Researcher: The target is a RidA family protein from Actinomycetes: MTDKHETTTETEHETAGIDRINPEGLHATPGYHHITVVEAGRTAYLSGQCPLDLSGEVVGKGDLDAQIDQVAANALTALNAVGAGPEHVVRSLIHVVSSDEKVLARAWDRLNESVIASAFSTASTLIGVAQLGYPGQLVEVDLTAALPR

The starting minibinder has 93 residues: SGEEFLAGLERLLARLQEIEREVEADPEAENAEERLRIIRNAVSTVEQLVALARRPGAERARRVIQAPPLLATLRAAAEEFEIDFSDFGLDLN

Folding the sequences together gives this model.
Amino acid sequence: MTDKHETTTETEHETAGIDRINPEGLHATPGYHHITVVEAGRTAYLSGQCPLDLSGEVVGKGDLDAQIDQVAANALTALNAVGAGPEHVVRSLIHVVSSDEKVLARAWDRLNESVIASAFSTASTLIGVAQLGYPGQLVEVDLTAALPR
Amino acid sequence: SGEEFLAGLERLLARLQEIEREVEADPEAENAEERLRIIRNAVSTVEQLVALARRPGAERARRVIQAPPLLATLRAAAEEFEIDFSDFGLDLN
Repeated sequence: MTDKHETTTETEHETAGIDRINPEGLHATPGYHHITVVEAGRTAYLSGQCPLDLSGEVVGKGDLDAQIDQVAANALTALNAVGAGPEHVVRSLIHVVSSDEKVLARAWDRLNESVIASAFSTASTLIGVAQLGYPGQLVEVDLTAALPR
Repeated sequence: SGEEFLAGLERLLARLQEIEREVEADPEAENAEERLRIIRNAVSTVEQLVALARRPGAERARRVIQAPPLLATLRAAAEEFEIDFSDFGLDLN
């Protein structure tokens, strides 16, 4: 396989109008892409998804894994509401309440094994933060999607 | 068992995809747009649950499918298209 003359226009999963690019001069990544290029069209900016149930209460206080699963479920529901899926995500920001890089790595791994796993093949940022907005909240995921068609 | 759960999800996905094709084939039907939205949301949800059940595994997918917004999505499809989840070995009704 030669990448020197290859364009990134081929998408095996029918994500038309979204090109994910890892140029030769940048380091290998653990699943995300350095660059995501989007054709003109409708863009959905999701609010940061929090691990809240329908009553607005944080699910799984003290339990990062449970909060990640809830955030992923909430995010999938929000994407579906605008006719999108995780494959249409073109930017992801992941905020984790921790100063420990091993906790951040666990969050990355679990998100990449979640109901929105394909959302993290795009341009992605993972950061540790001192605090998030809801009491007991350990994770927040902010997604931007390019709507199909 | 985890194998049975995954197989049930896969059979459900195949059924939902069949319904999706039927809805797509009749765009002049009453409420076609809303019915298409309902079935596409369910297909999307079950596609992700199947992937989750394959890796990391059925135990996590079994817990995640119980998340209220995912259950609501599946139940909306079940109500609209008269799907009985027990036909697929799933306790979601």

Where do they meet?

Modeller: Binder helix 2 runs past the target's Asn80, Leu76 and Pro86 to its Glu113–Val115 loop. Binder helices 3 and 4 reach the target's Arg110, Asp69, Ala73 and Thr77. Every structure and outcome here is computed, and none is measured.

Researcher: Binder Asn41 rests against target Asn80. Is N41Y a stronger binder, a weaker one, or no change?

Modeller: Weaker, by prediction. The variant finds no reliable pose, perhaps because the large ring fits poorly beside Asn80. The starting design remains the parent.

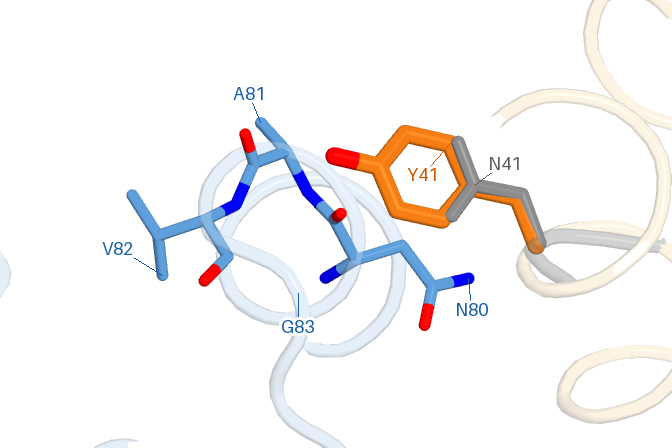
N41Y near target Asn80 and Ala81, overlaid on the parent's pose, with the old side chain gray, the new one orange and target residues blue. Dashes in these pictures mark polar contacts in a single prediction; the text counts only contacts that most of the models share.

Researcher: Binder Gln48 lies against target Leu76, Pro86 and Val115, and binder Val64 against Asp69. Imagine Q48H with V64T. How does affinity compare?

Modeller: Predicted affinity is far lower, with no dependable pose. A rigid ring may fit worse than flexible glutamine, but the more polar threonine could also be responsible.

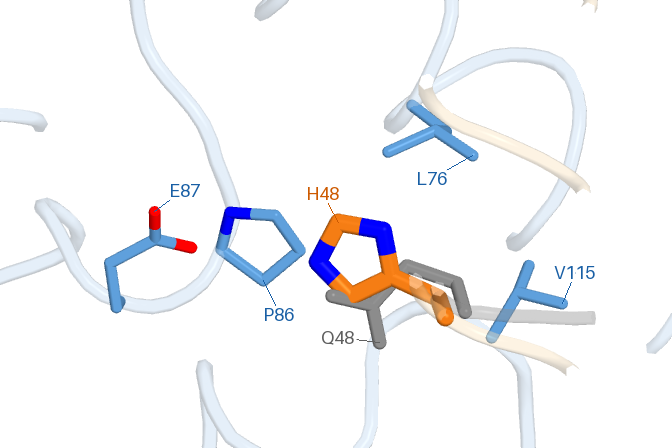
Q48H beside target Leu76, Pro86 and Val115.

Researcher: At the same binder positions touching Asn80 and the Leu76 patch, does N41G with Q48P outperform the parent?

Modeller: No, it is predicted to underperform, and its placement is uncertain. Glycine and proline both tend to destabilize helices, so either could disturb helix 2.

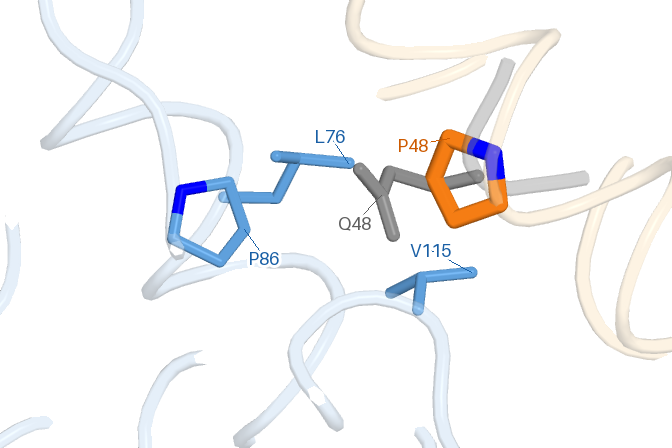
Q48P beside target Leu76, Pro86 and Val115.

Researcher: Binder Leu52 touches target Ser114. Does L52F, together with N41H next to Asn80, weaken or strengthen the grip?

Modeller: It greatly weakens the predicted grip, and no convincing pose emerges. Either new ring could crowd the interface.

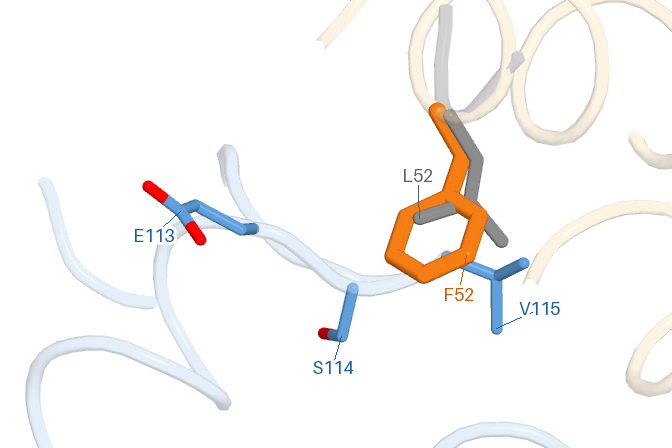
L52F near target Glu113, Ser114 and Val115, overlaid on the parent's pose.

Researcher: Binder Ser44 hydrogen-bonds to target Asn80, and binder Arg55 forms a salt bridge with Glu113. Would you expect S44N with R55K to loosen the hold?

Modeller: No, the modelled hold tightens, and this becomes the parent. Asn44 keeps the hydrogen bond, while Lys55 only grazes Glu113. An amide may pair better with Asn80, but the contacts don't explain the gain.

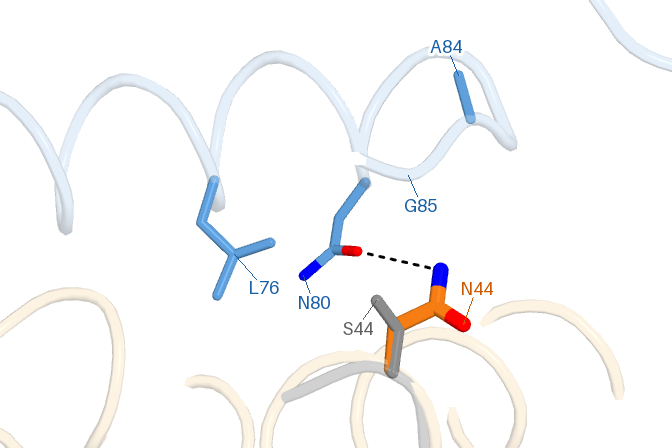
S44N beside target Leu76 and Asn80.

Researcher: Binder Arg37 has no lasting target contact, and binder Pro56 sits against Glu113. Does R37Q with P56V bring stronger binding?

Modeller: Yes, stronger binding is predicted, and both mutations carry forward. Gln37 hydrogen-bonds to the backbone of target Asn80, and Val56 still touches Glu113. Elsewhere, binder Leu49 meets Val115, Lys55 hydrogen-bonds to the Asn112 backbone, and Arg60 gains a salt bridge to Glu113. The new glutamine bond could help, as could a steadier helix without proline.

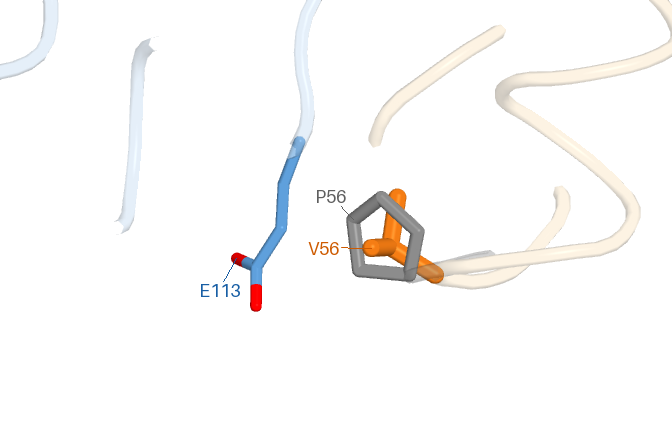
P56V beside target Glu113.

Researcher: Binder Thr45 touches target Leu76 and hydrogen-bonds to Asn80, while binder Leu49 touches Val115. Is T45V with L49I stronger, weaker or unchanged?

Modeller: Essentially unchanged in the prediction, so the parent stays. Val45 lacks the hydroxyl and only brushes Leu76 and Asn80, while Ile49 keeps the Val115 contact. A new hydrogen bond from the backbone of binder Asn41 to Asn80 may compensate.

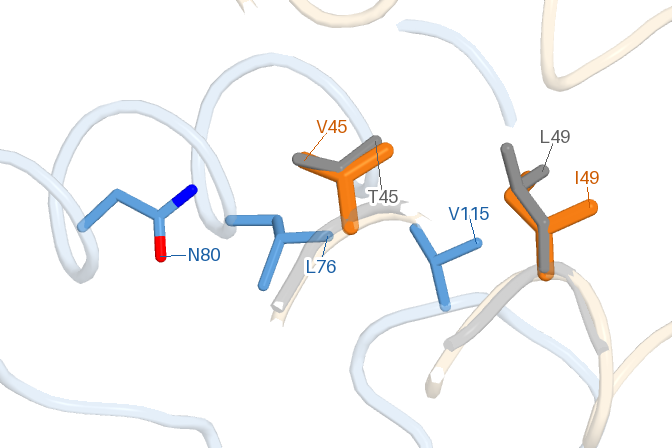
T45V and L49I beside target Leu76, Asn80 and Val115.

Researcher: Binder Ala67, in a loop, grazes target Ala73, and binder Pro69 lies on Ala73 and Thr77. How would affinity compare with A67R and P69Y?

Modeller: Computed affinity is much lower, with no trustworthy pose. Both side chains are far larger and may not fit against the target helix. Losing proline might also alter the start of binder helix 4.

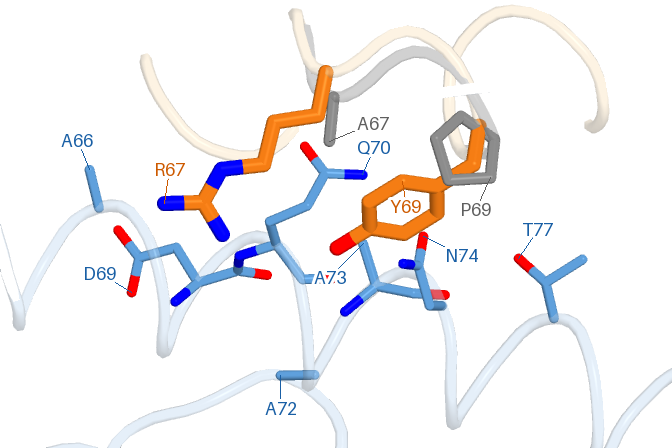
P69Y and A67R near target Asp69, Ala73 and Thr77, overlaid on the parent's pose.

Researcher: Binder Leu52 contacts target Ser114, and binder Leu70 contacts Ala73. Does L52N with L70V outperform the parent?

Modeller: No, it is predicted to underperform badly, and it has no settled pose. One leucine turns polar and the other shortens, so lost hydrophobic packing at either is plausible.

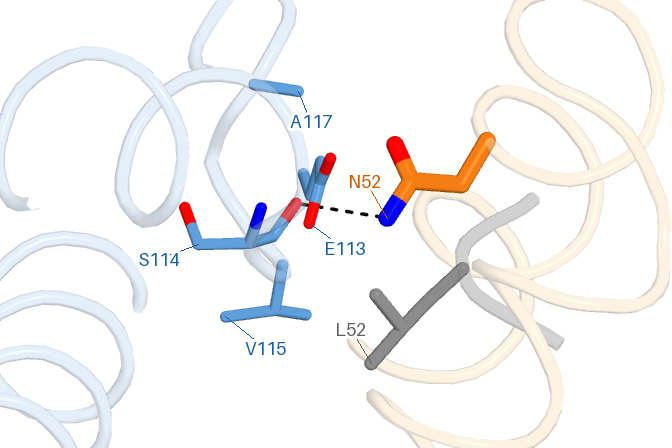
L52N beside target Glu113, Ser114 and Val115.

Researcher: Binder Leu49 touches target Val115. Binder Arg60 pairs with Glu113 but also lies against the like-charged Arg110. Does L49M with R60M weaken or strengthen the grip?

Modeller: The predicted grip weakens sharply, and the pose becomes unreliable. Methionine cannot form the salt bridge, which may matter more than relieving repulsion, though L49M could contribute too.

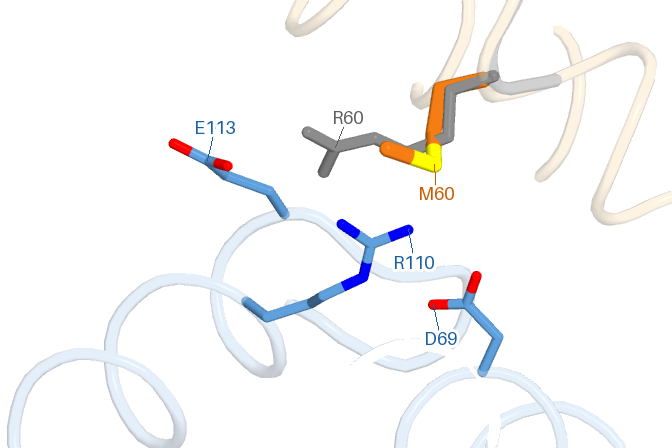
R60M near target Arg110 and Glu113, overlaid on the parent's pose.

Researcher: Back to binder Leu70, on target Ala73. Would L70Y alone loosen the hold?

Modeller: Yes, the modelled hold loosens. Tyr70 touches Ala73 and Val115 and hydrogen-bonds to the Val115 backbone, but the binder shifts. Its Asn44, Val64 and Ala67 gain contacts with Asn80, Glu113 and Asp69, respectively, while Gln37 and Thr45 lose their hydrogen bonds to Asn80 and Asn41 loses its packing there. Accommodating the ring seems to cost more than it earns.

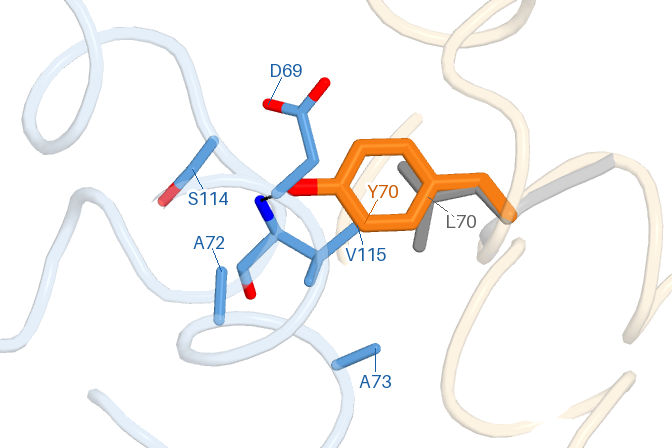
L70Y near target Ala73 and Val115, with the parent overlaid on the variant's pose.

Researcher: Binder Ala67 only just reaches target Ala73. Does A67L bring stronger binding?

Modeller: Yes, the prediction is stronger, making this the parent. Leu67 packs against Asp69 and Ala73, and binder Leu70 now reaches Val115. Leucine probably fills space that alanine leaves empty.

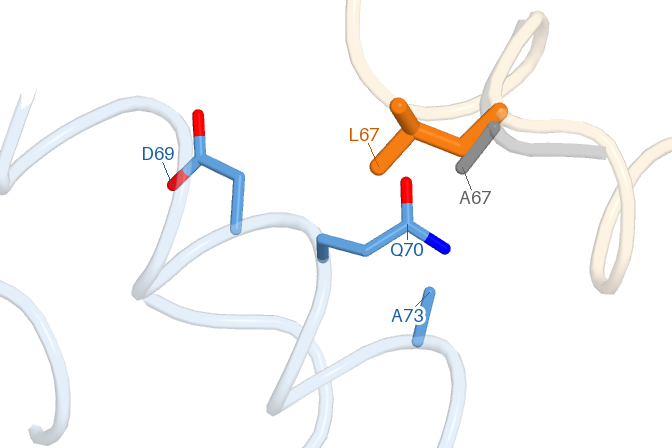
A67L beside target Asp69, Gln70 and Ala73.

Researcher: Binder Asn44 hydrogen-bonds to target Asn80, and Leu67 lies on Asp69 and Ala73. Is N44H with L67F stronger, weaker or no different?

Modeller: Much weaker, as predicted, without a credible pose. Either rigid ring might be the wrong shape for its site, and this pair can't tell us which.

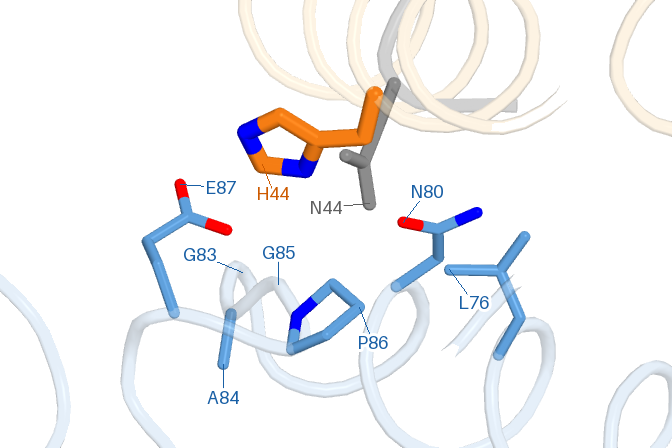
N44H near target Asn80, Ala84 and Gly85.

Researcher: Imagine only L67M, replacing that binder leucine on Asp69 and Ala73. How does affinity compare?

Modeller: Predicted affinity is lower, even though Met67 keeps both contacts and adds target Gln70. Branched leucine may fit more snugly, with less flexibility to lose on binding.

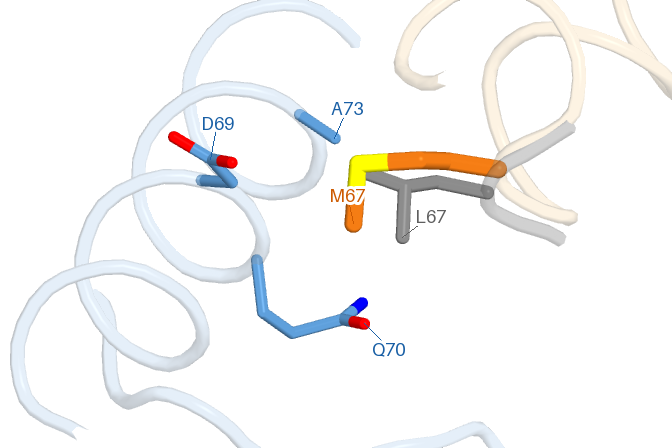
L67M beside target Asp69, Gln70 and Ala73.

Researcher: Binder Asn44 bonds to target Asn80, and binder Leu70 touches Ala73 and Val115. Does N44R with L70I outperform the parent?

Modeller: No, they are predicted to perform alike, so the parent stays. Arg44 keeps the Asn80 bond, adds one to the Ala84 backbone, and lies against Ala84 and Gly85. However, Ile70 and binder Leu49 lose Val115, and Gln37 loses its hydrogen bond. The gains and losses may cancel.

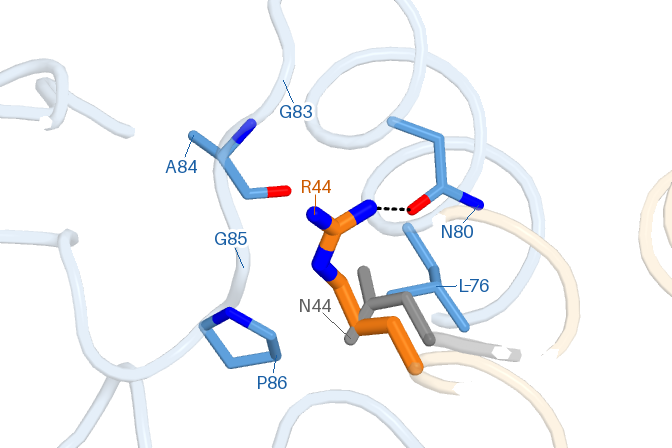
N44R near target Asn80, Ala84 and Gly85.

Researcher: Which design is best overall?

Modeller: The one carrying R37Q, S44N, R55K, P56V and A67L: SGEEFLAGLERLLARLQEIEREVEADPEAENAEERLQIIRNAVNTVEQLVALARKVGAERARRVIQLPPLLATLRAAAEEFEIDFSDFGLDLN

It is predicted to bind far better than the start, with a confidently modelled interface.

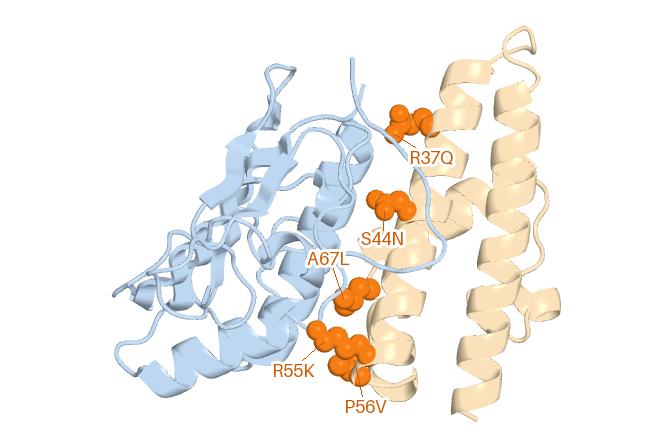
The final complex, with the target pale blue, the binder pale orange and side chains that differ from the start as orange spheres.

Researcher: What does this target want from a binder?

Modeller: The predictions favor polar side chains around target Asn80: binder Gln37, Asn44 and Thr45 for hydrogen bonds, with Asn41 alongside. They favor medium-sized aliphatic residues facing target Ala73, Ser114 and Val115, namely leucines at binder 49, 52, 67 and 70, with Pro69 against Ala73 and Thr77. Binder Gln48 spans Leu76, Pro86 and Val115. Around target Glu113, the best design has Lys55, Val56 and a salt bridge from Arg60.

They disfavor tyrosine at binder 41 or 70 and methionine at 67. Every variant adding an aromatic ring fares worse, as do those replacing Gln48, Leu52, Pro69 or Arg60, although paired mutations leave individual blame uncertain. Extra contacts don't guarantee better predicted binding, especially when they come at the expense of the bonds to Asn80.